# Editing an antibody Fv against an IrrE N-terminal-like domain

The target is an IrrE N-terminal-like domain-containing protein from Bradyrhizobium: MVITDLKRHFLKLCADEEVDVQWCDNPLKALALSGELEFIRTPCITSEIAYAVAMHELGHIKSRNRSTEQIARERAAWDWARRNALKWTPRMEAYAAASLRWYEDQPSEPAGKPDNQ

The starting binder is an antibody Fv: VH: QVQLVQSGAEVKKPGASVKVSCKASGYTDDLVFNHWVRQAPGQGLEWMGTILIVIGSTNYAQKFQGRVSMTRDTSTSTVYMELSSLRYEDTAVYYCARDSDVVEEDDDELIYELQVYWGQGTLVTVSS VL: QSVLTQPASVSGSPGQSITISCTGTSSDFGGYSEFSWYQQHPGKAPKLMIYEDSERPSGVSSRFSGSKSGNTASLTISGLQAEDEADYYCFSLGSNFSGVFGGGTKLTVL

Backbone model:
Amino acid sequence: MVITDLKRHFLKLCADEEVDVQWCDNPLKALALSGELEFIRTPCITSEIAYAVAMHELGHIKSRNRSTEQIARERAAWDWARRNALKWTPRMEAYAAASLRWYEDQPSEPAGKPDNQ
Amino acid sequence: QVQLVQSGAEVKKPGASVKVSCKASGYTDDLVFNHWVRQAPGQGLEWMGTILIVIGSTNYAQKFQGRVSMTRDTSTSTVYMELSSLRYEDTAVYYCARDSDVVEEDDDELIYELQVYWGQGTLVTVSS
Amino acid sequence: QSVLTQPASVSGSPGQSITISCTGTSSDFGGYSEFSWYQQHPGKAPKLMIYEDSERPSGVSSRFSGSKSGNTASLTISGLQAEDEADYYCFSLGSNFSGVFGGGTKLTVL
Repeated sequence: MVITDLKRHFLKLCADEEVDVQWCDNPLKALALSGELEFIRTPCITSEIAYAVAMHELGHIKSRNRSTEQIARERAAWDWARRNALKWTPRMEAYAAASLRWYEDQPSEPAGKPDNQ
Repeated sequence: QVQLVQSGAEVKKPGASVKVSCKASGYTDDLVFNHWVRQAPGQGLEWMGTILIVIGSTNYAQKFQGRVSMTRDTSTSTVYMELSSLRYEDTAVYYCARDSDVVEEDDDELIYELQVYWGQGTLVTVSS
Repeated sequence: QSVLTQPASVSGSPGQSITISCTGTSSDFGGYSEFSWYQQHPGKAPKLMIYEDSERPSGVSSRFSGSKSGNTASLTISGLQAEDEADYYCFSLGSNFSGVFGGGTKLTVL
């Protein structure tokens, strides 16, 4: 697989939707901000999983899920990523499942907490 | 070059616990899965569970649910598997295996392949 | 709970081709499941031969090929050589990062 095709696809979607992108080194610092200026921070796309993370952050902006429960917003973002990816592989799906498992194991959170932050 | 080095062989009594460590040396990425796989003498490979290194999220084979715990310490590049309430049938070689995406640049393209690195195995013997 | 069924043994003569099958249910092969094949020589850790159903990592001979059709994954070894004599396992990591190995197949080169 050519990872550059996945990276180009993500960047094209961001350009089409006027979403600014900042690369980061720490995947735990990934975030998405929506509003007047839409912004994503995500790891450089050098792997299938890094692409899935980037698409998930874009999914937070594009899924438009406004649930007060973080797990519901996370599911919607992963579902959007899955549906809109150039290619969605078993490793990408495994990562999504592992990420959701982490949230499912957490206590309920207060409403309004920013996603993936 | 990535290498996985596991802790040494152990002899345990029924009902005890064992904790096996697996330390990665060389460059590793935290956006990877680490698997634990065991092999009883003369038997096939048996998947025990998987941990996503970056966040520590785990999934265990149903057979081991409630007896196994997989953890990691990203600061030392080490993963752990602890198996409790040991039985005679838990006698096996325990392997850690880690997925790794190897990416090469070729004229502005990133070409990847999957590699799976295996530890040397840790013999755990359960006997009276 | 899933069981991936492999023949217990297969054999072939040097230079021939053989195929090892790995059969499961539609749940094993549906969704975002991917299949890998591992080779294991006695006393050694397994070695990845095939990933993503048909891809070979660097260092694996082109004599090894993988495919998936219906509820069956297949490993084909062409031009059999003595060093191909080993145990072979299929492995599936499902969409909930839940793994399962097949029972293993002993390949004998006669």

Binder residues are marked HC (heavy chain) or LC (light chain) and numbered sequentially along each chain. Unmarked residues belong to the target.

The site centres on the target's helical stretch from P90 to W102. It also includes P27, L28, the segment from S47 to A50, and the N-terminus, which lies against CDR-H3.

All structures and binding outcomes here are computed, not measured. Each round edits the best design so far, called the reference.

## Round 1

With E to D at HC position 109 and Y to L at LC position 32, the variant may well bind as tightly as the reference, by prediction. HC D109 still touches V2 and adds a salt bridge to R8. LC L32 keeps E93 but loses the tyrosine's packing against R82 and W88. Gain and loss may cancel, and neither edit is kept.

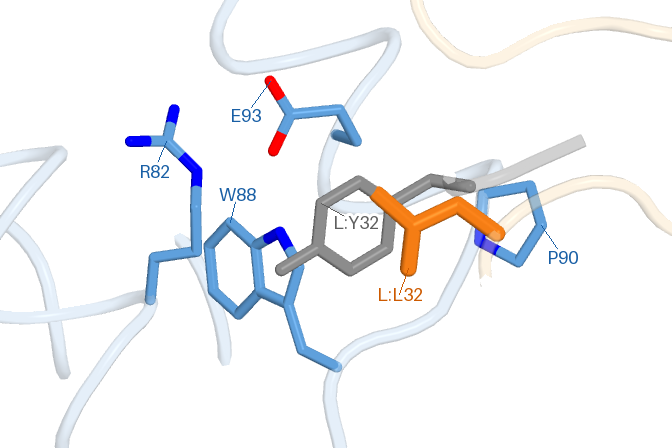
Y to L at LC position 32, with the old side chain gray, the new one orange, and target R82, W88, P90 and E93 blue. In every panel, a dashed line is a polar contact in that particular model; the text counts only contacts that most of the models share.

## Round 2

For N to G at HC position 59 with D to E at HC position 101, predicted affinity goes down. In the reference, HC N59 hydrogen-bonds to target R101 and HC D101 rests against S47. The variant cannot be placed reliably. Glycine cannot supply that side-chain bond, a plausible cost, but either edit could be responsible. Both are dropped.

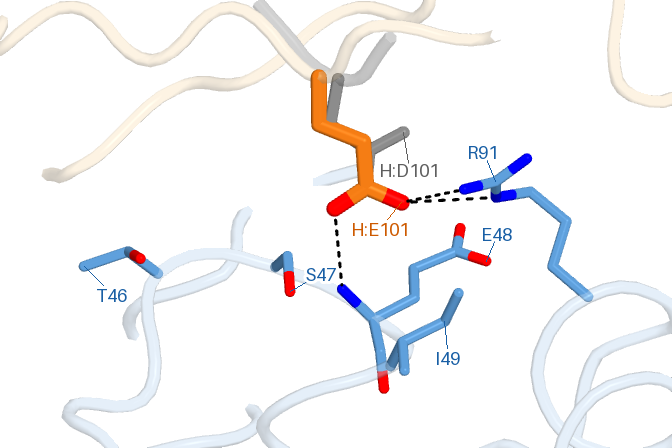
D to E at HC position 101, near target S47, E48, I49 and R91.

## Round 3

In this binder, Y to N at LC position 32 with S to T at LC position 95 leaves predicted binding about the same. LC N32 trades R82, W88 and E93 for P90, while LC T95 gives up serine's faint helix contacts. HC D101 gains a hydrogen bond to S47, perhaps compensating. The reference stands.

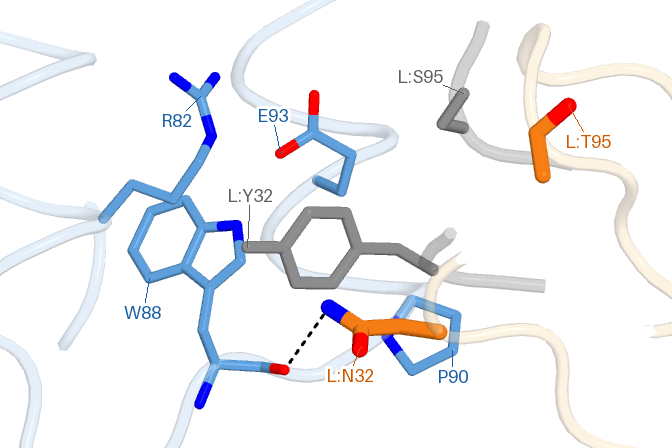
Y to N at LC position 32 and S to T at LC position 95, with target R82, W88, P90 and E93.

## Round 4

The model suggests that S to N at HC position 57 leaves affinity far lower than before. The serine sits against A98 and hydrogen-bonds to its backbone. No dependable structure emerges for the variant, but an amide may be too bulky for so close an approach. Serine stays.

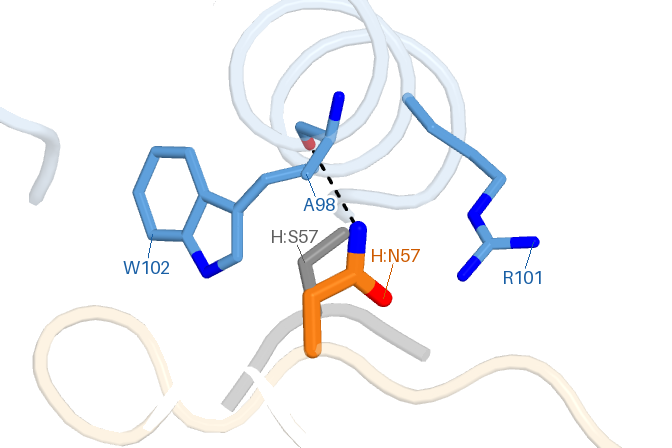
S to N at HC position 57, beside target A98, R101 and W102.

## Round 5

Here the variant carries V to T at HC position 54 and I to S at HC position 111, and its computed binding is far weaker than the reference's. HC V54 normally meets P27 and L28, and HC I111 meets V2. Both edits bring hydroxyls to nonpolar contacts, probably a poor match, although the new geometry is uncertain and their effects cannot be separated. Neither is kept.

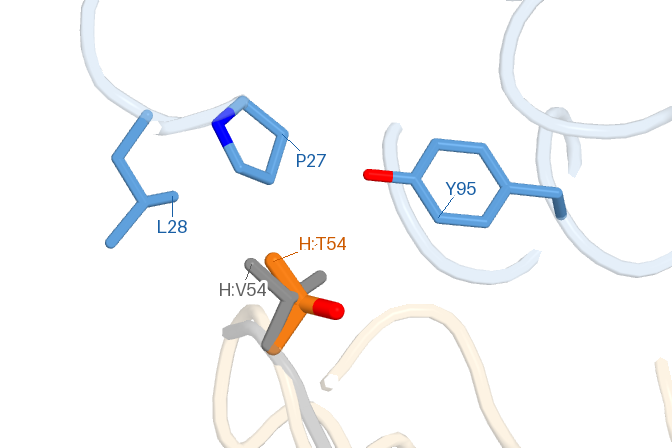
V to T at HC position 54, with target P27, L28 and Y95.

## Round 6

Taken together, F to I at HC position 33 and S to Y at LC position 95 give a variant expected to bind far less tightly. In the reference, HC F33 covers A94 and Y95, while LC S95 grazes the same helix. Removing one ring may leave a gap, and adding the other may crowd the helix, but no reliable structure settles this. Both are discarded.

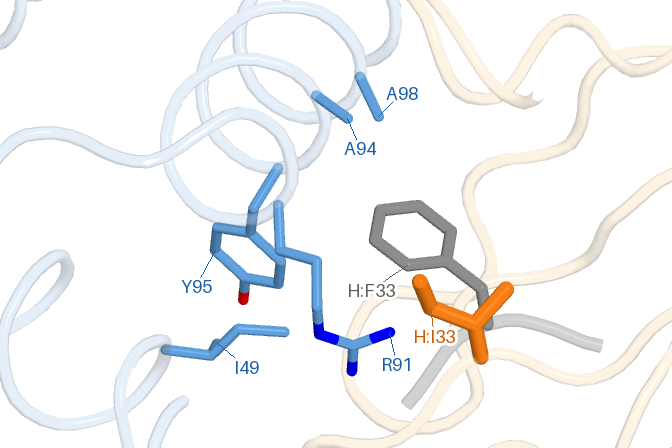
F to I at HC position 33, facing target I49, R91, A94, Y95 and A98.

## Round 7

For D to E at HC position 101 with S to G at LC position 95, predicted affinity goes up. Glutamate, one carbon longer, keeps the packing at S47, hydrogen-bonds to it and reaches R91 for a salt bridge. LC G95, like serine, only brushes the helix, though it may relieve crowding. The pair shares the credit and enters the reference. The same glutamate appears in round 2, which casts suspicion there on losing HC N59.

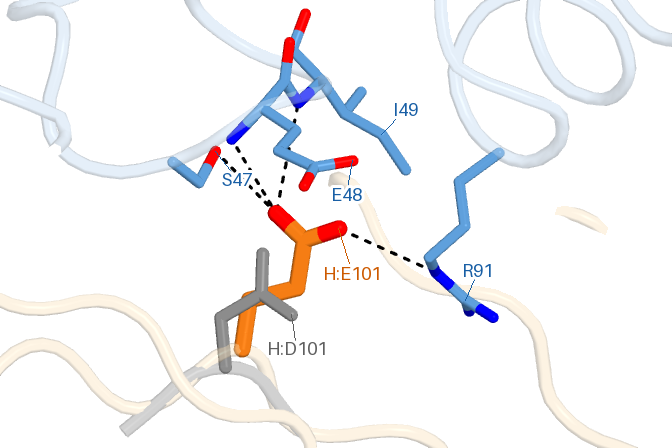
D to E at HC position 101, with target S47, E48, I49 and R91.

## Round 8

In this binder, I to D at HC position 55 sharply reduces predicted binding. Isoleucine lies against the ring of W102. The variant's placement is unresolved, but a carboxylate would probably lose that hydrophobic packing and be costly to shield from water. Isoleucine stays.

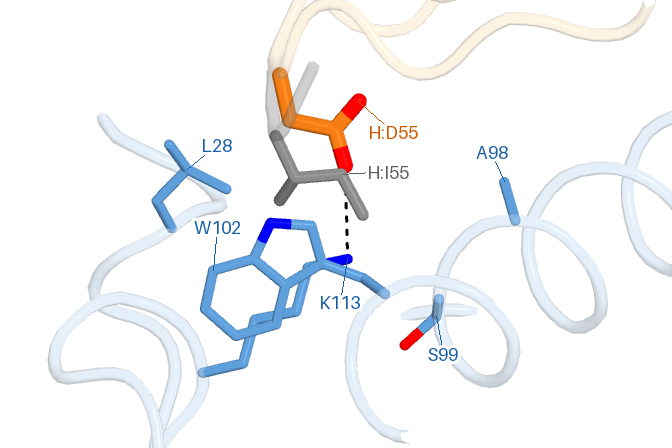
I to D at HC position 55, near target L28, S99, W102 and K113.

## Round 9

The model suggests that S to D at HC position 57 leaves affinity lower than before. Aspartate still touches A98 and forms a salt bridge with target R101, but the hydrogen bond to the A98 backbone disappears. HC F33 and HC L52 also lose A98, although HC I55 gains it. As in round 4, a small hydroxyl seems to fit best, with the salt bridge perhaps softening the loss. The edit is dropped.

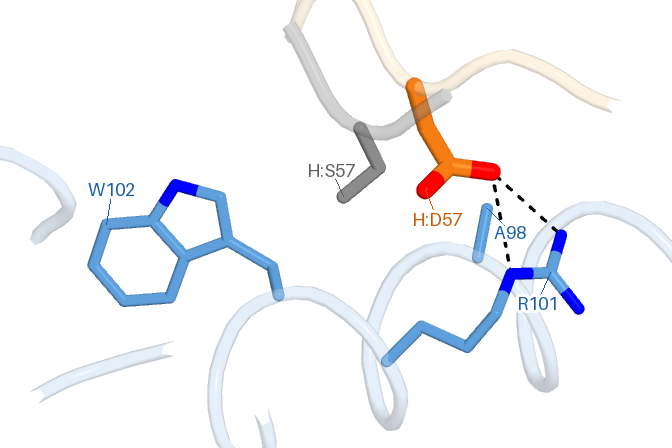
S to D at HC position 57, beside target A98, R101 and W102.

## Round 10

The variant assessed here has D to Q at HC position 99, and its modelled binding is weaker than the reference's. Aspartate forms a salt bridge with R91, which neutral glutamine scarcely contacts. LC E52 picks up a bridge to R91, apparently an insufficient substitute. Aspartate is retained.

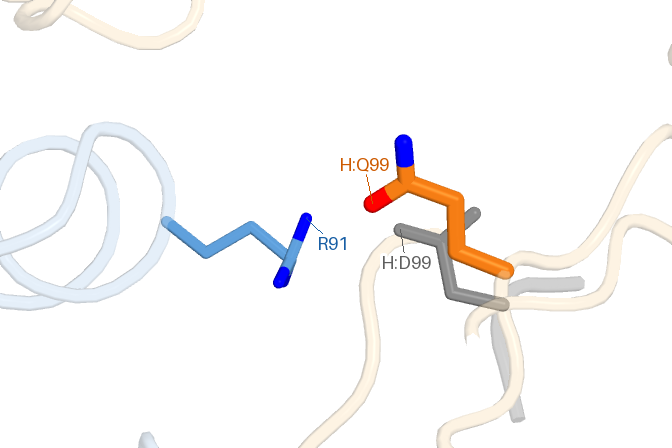
D to Q at HC position 99, with target R91.

## Round 11

With I to F at HC position 55 and G to S at LC position 95, the prediction is that the variant may well bind less tightly. Phenylalanine keeps W102 and adds L28 and S99, while the restored serine packs against E93. These added contacts do not explain the decline, which could come from the larger ring or the loss of glycine. The reference stands.

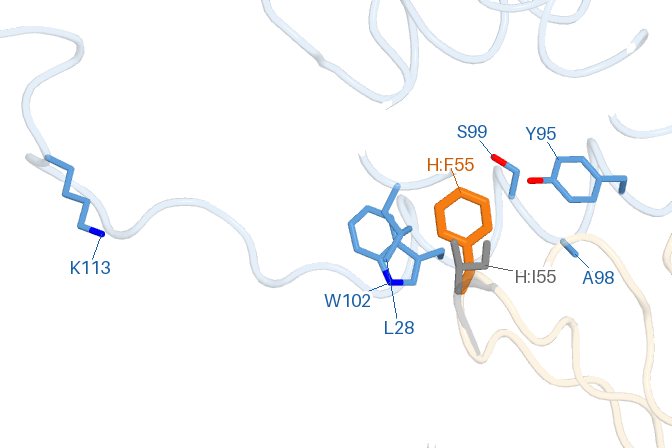
I to F at HC position 55, among target L28, Y95, S99 and W102.

## Round 12

For G to L at LC position 94, predicted affinity stays about the same. Both residues only skim A94, so the added hydrophobic bulk seems to find little to cover. HC E101 loses its hydrogen bond to S47 without evident cost. Glycine stays.

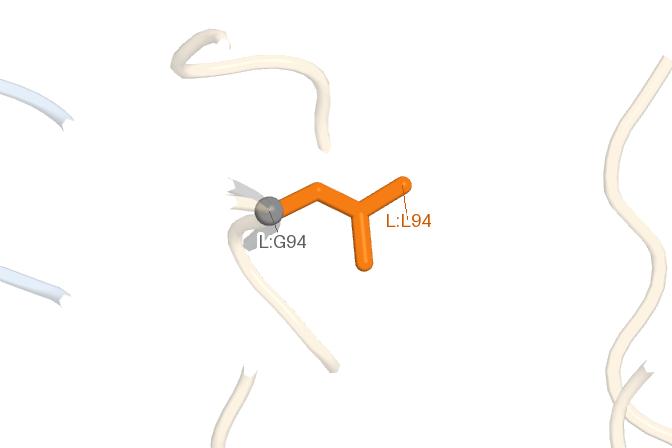
G to L at LC position 94, with no target residue near enough to draw.

## Round 13

In this binder, Y to D at HC position 112 boosts predicted binding. Tyrosine rests against I3 and E48. Aspartate keeps I3, packs against M1 and hydrogen-bonds to the M1 backbone through both its own backbone and its side chain. Securing the N-terminus appears to outweigh the like charge of nearby E48 and the loss of the HC E101 bond to S47. The edit joins the reference.

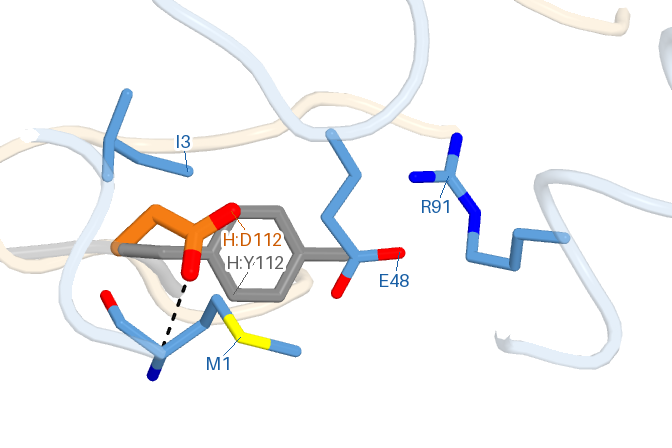
Y to D at HC position 112, with target M1, I3, E48 and R91.

## Round 14

The model suggests that L to F at HC position 52 leaves affinity lower than before. The ring keeps leucine's contacts with Y95 and A98 and adds I49. However, HC L31 loses Y95 and HC S57 loses its packing against A98. The bulk probably displaces these neighbours, despite new hydrogen bonds elsewhere. Leucine stays.

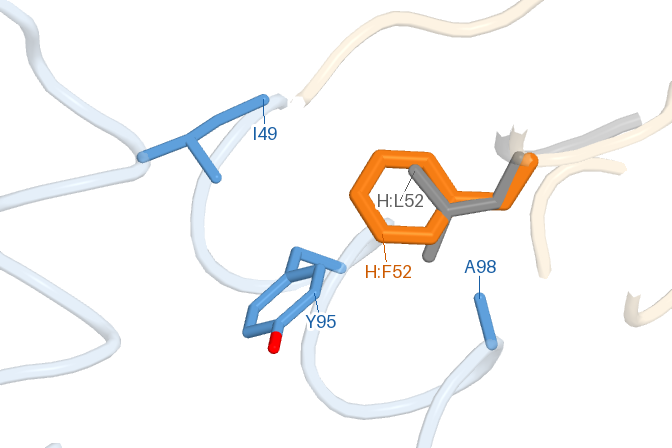
L to F at HC position 52, facing target I49, Y95 and A98.

## Round 15

This variant combines Y to G at LC position 32 with G to S at LC position 95, and its computed binding is weaker than the reference's. Tyrosine spans R82, W88, P90 and E93, whereas LC G32 hardly reaches P90. LC S95 only grazes E93. Lost packing is a plausible cause, but the serine also features in the decline of round 11. Neither edit is kept.

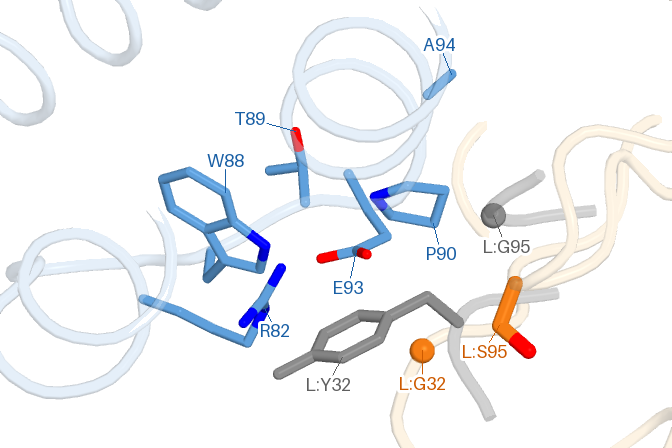
Y to G at LC position 32 and G to S at LC position 95, near target R82, W88, P90 and E93.

## Round 16

Taken together, D to E at HC position 112 and Y to M at LC position 32 give a variant expected to bind about as tightly as the reference. Glutamate preserves the backbone pairing with M1, while its side chain bonds to the backbone of E48 instead. Methionine covers much of tyrosine's patch, exchanging R82 for T89. Both look like workable substitutes, but the reference stands.

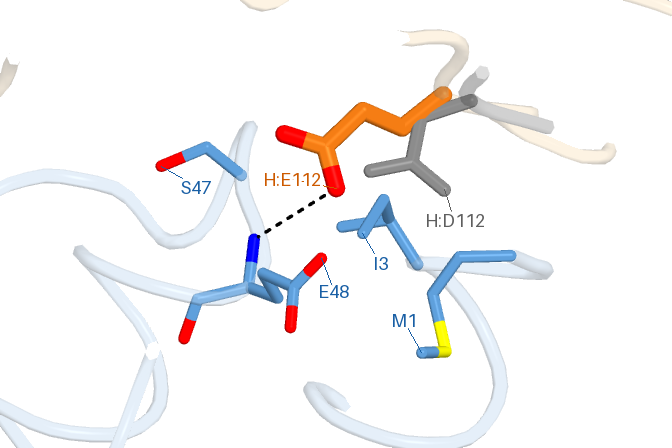
D to E at HC position 112, with target M1, I3, S47 and E48.

## Round 17

For D to G at HC position 107 with E to D at LC position 34, predicted affinity goes up. HC position 107 has no lasting target contact before or after, and both LC acids touch P90, so direct contacts do not explain the gain. HC E101 acquires a hydrogen bond to the I49 backbone, possibly reflecting an adjustment of CDR-H3. Both edits are carried forward.

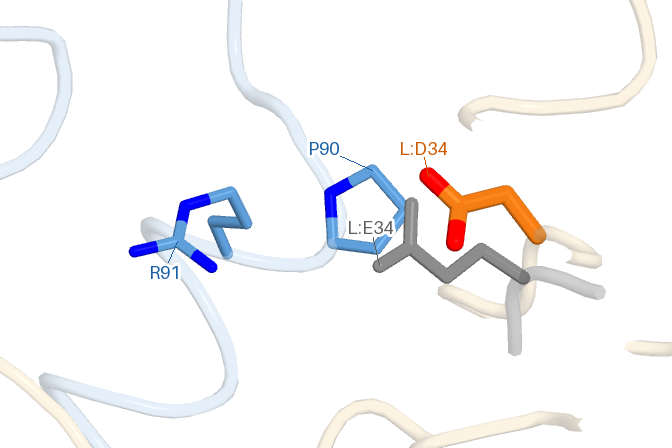
E to D at LC position 34, beside target P90 and R91.

## The resulting design

The best design overall is the round 17 variant: VH: QVQLVQSGAEVKKPGASVKVSCKASGYTDDLVFNHWVRQAPGQGLEWMGTILIVIGSTNYAQKFQGRVSMTRDTSTSTVYMELSSLRYEDTAVYYCARDSEVVEEDGDELIDELQVYWGQGTLVTVSS VL: QSVLTQPASVSGSPGQSITISCTGTSSDFGGYSDFSWYQQHPGKAPKLMIYEDSERPSGVSSRFSGSKSGNTASLTISGLQAEDEADYYCFSLGGNFSGVFGGGTKLTVL

It carries HC E101, HC G107, HC D112, LC D34 and LC G95. Its interface is confidently modelled, and its predicted binding is far better than the starting design's.

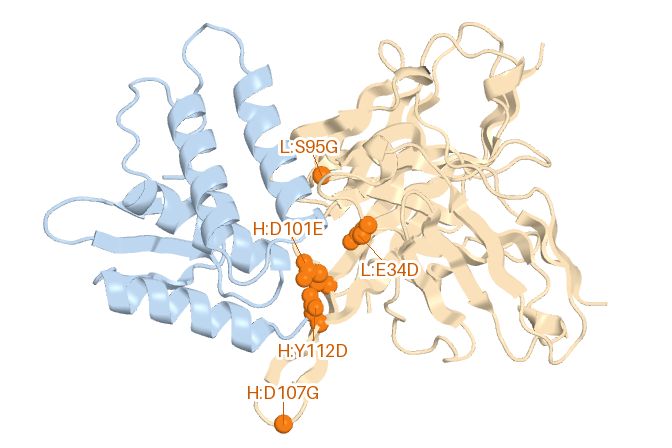
The whole final complex, with the target pale blue, the binder pale orange and side chains that differ from the start as orange spheres.

## What this target wants from a binder

The predictions favor a hydrophobic patch of HC L31, HC F33, HC L52, HC V54 and HC I55 over target P27, L28, I49 and the helix face from A94 to W102. At its edge, they favor a small hydrogen-bond donor, HC S57, against the A98 backbone, and probably the HC N59 amide for target R101.

Around R91, they favor acids at HC positions 99 and 101, where HC E101 has the reach for a salt bridge. At the target's N-terminus, HC L110 supplies backbone bonds, and an acid is preferred to tyrosine at HC position 112. LC position 32 appears to tolerate several side chains. LC G95, LC D34 and HC G107 are favored only as members of paired edits.

The predictions argue against charge at HC position 55, extra bulk at HC positions 52 and 57, and neutralizing HC D99. Less certainly, they discourage polar replacements at the other hydrophobic contacts. An added contact often fails to improve predicted binding when it disturbs those already in place.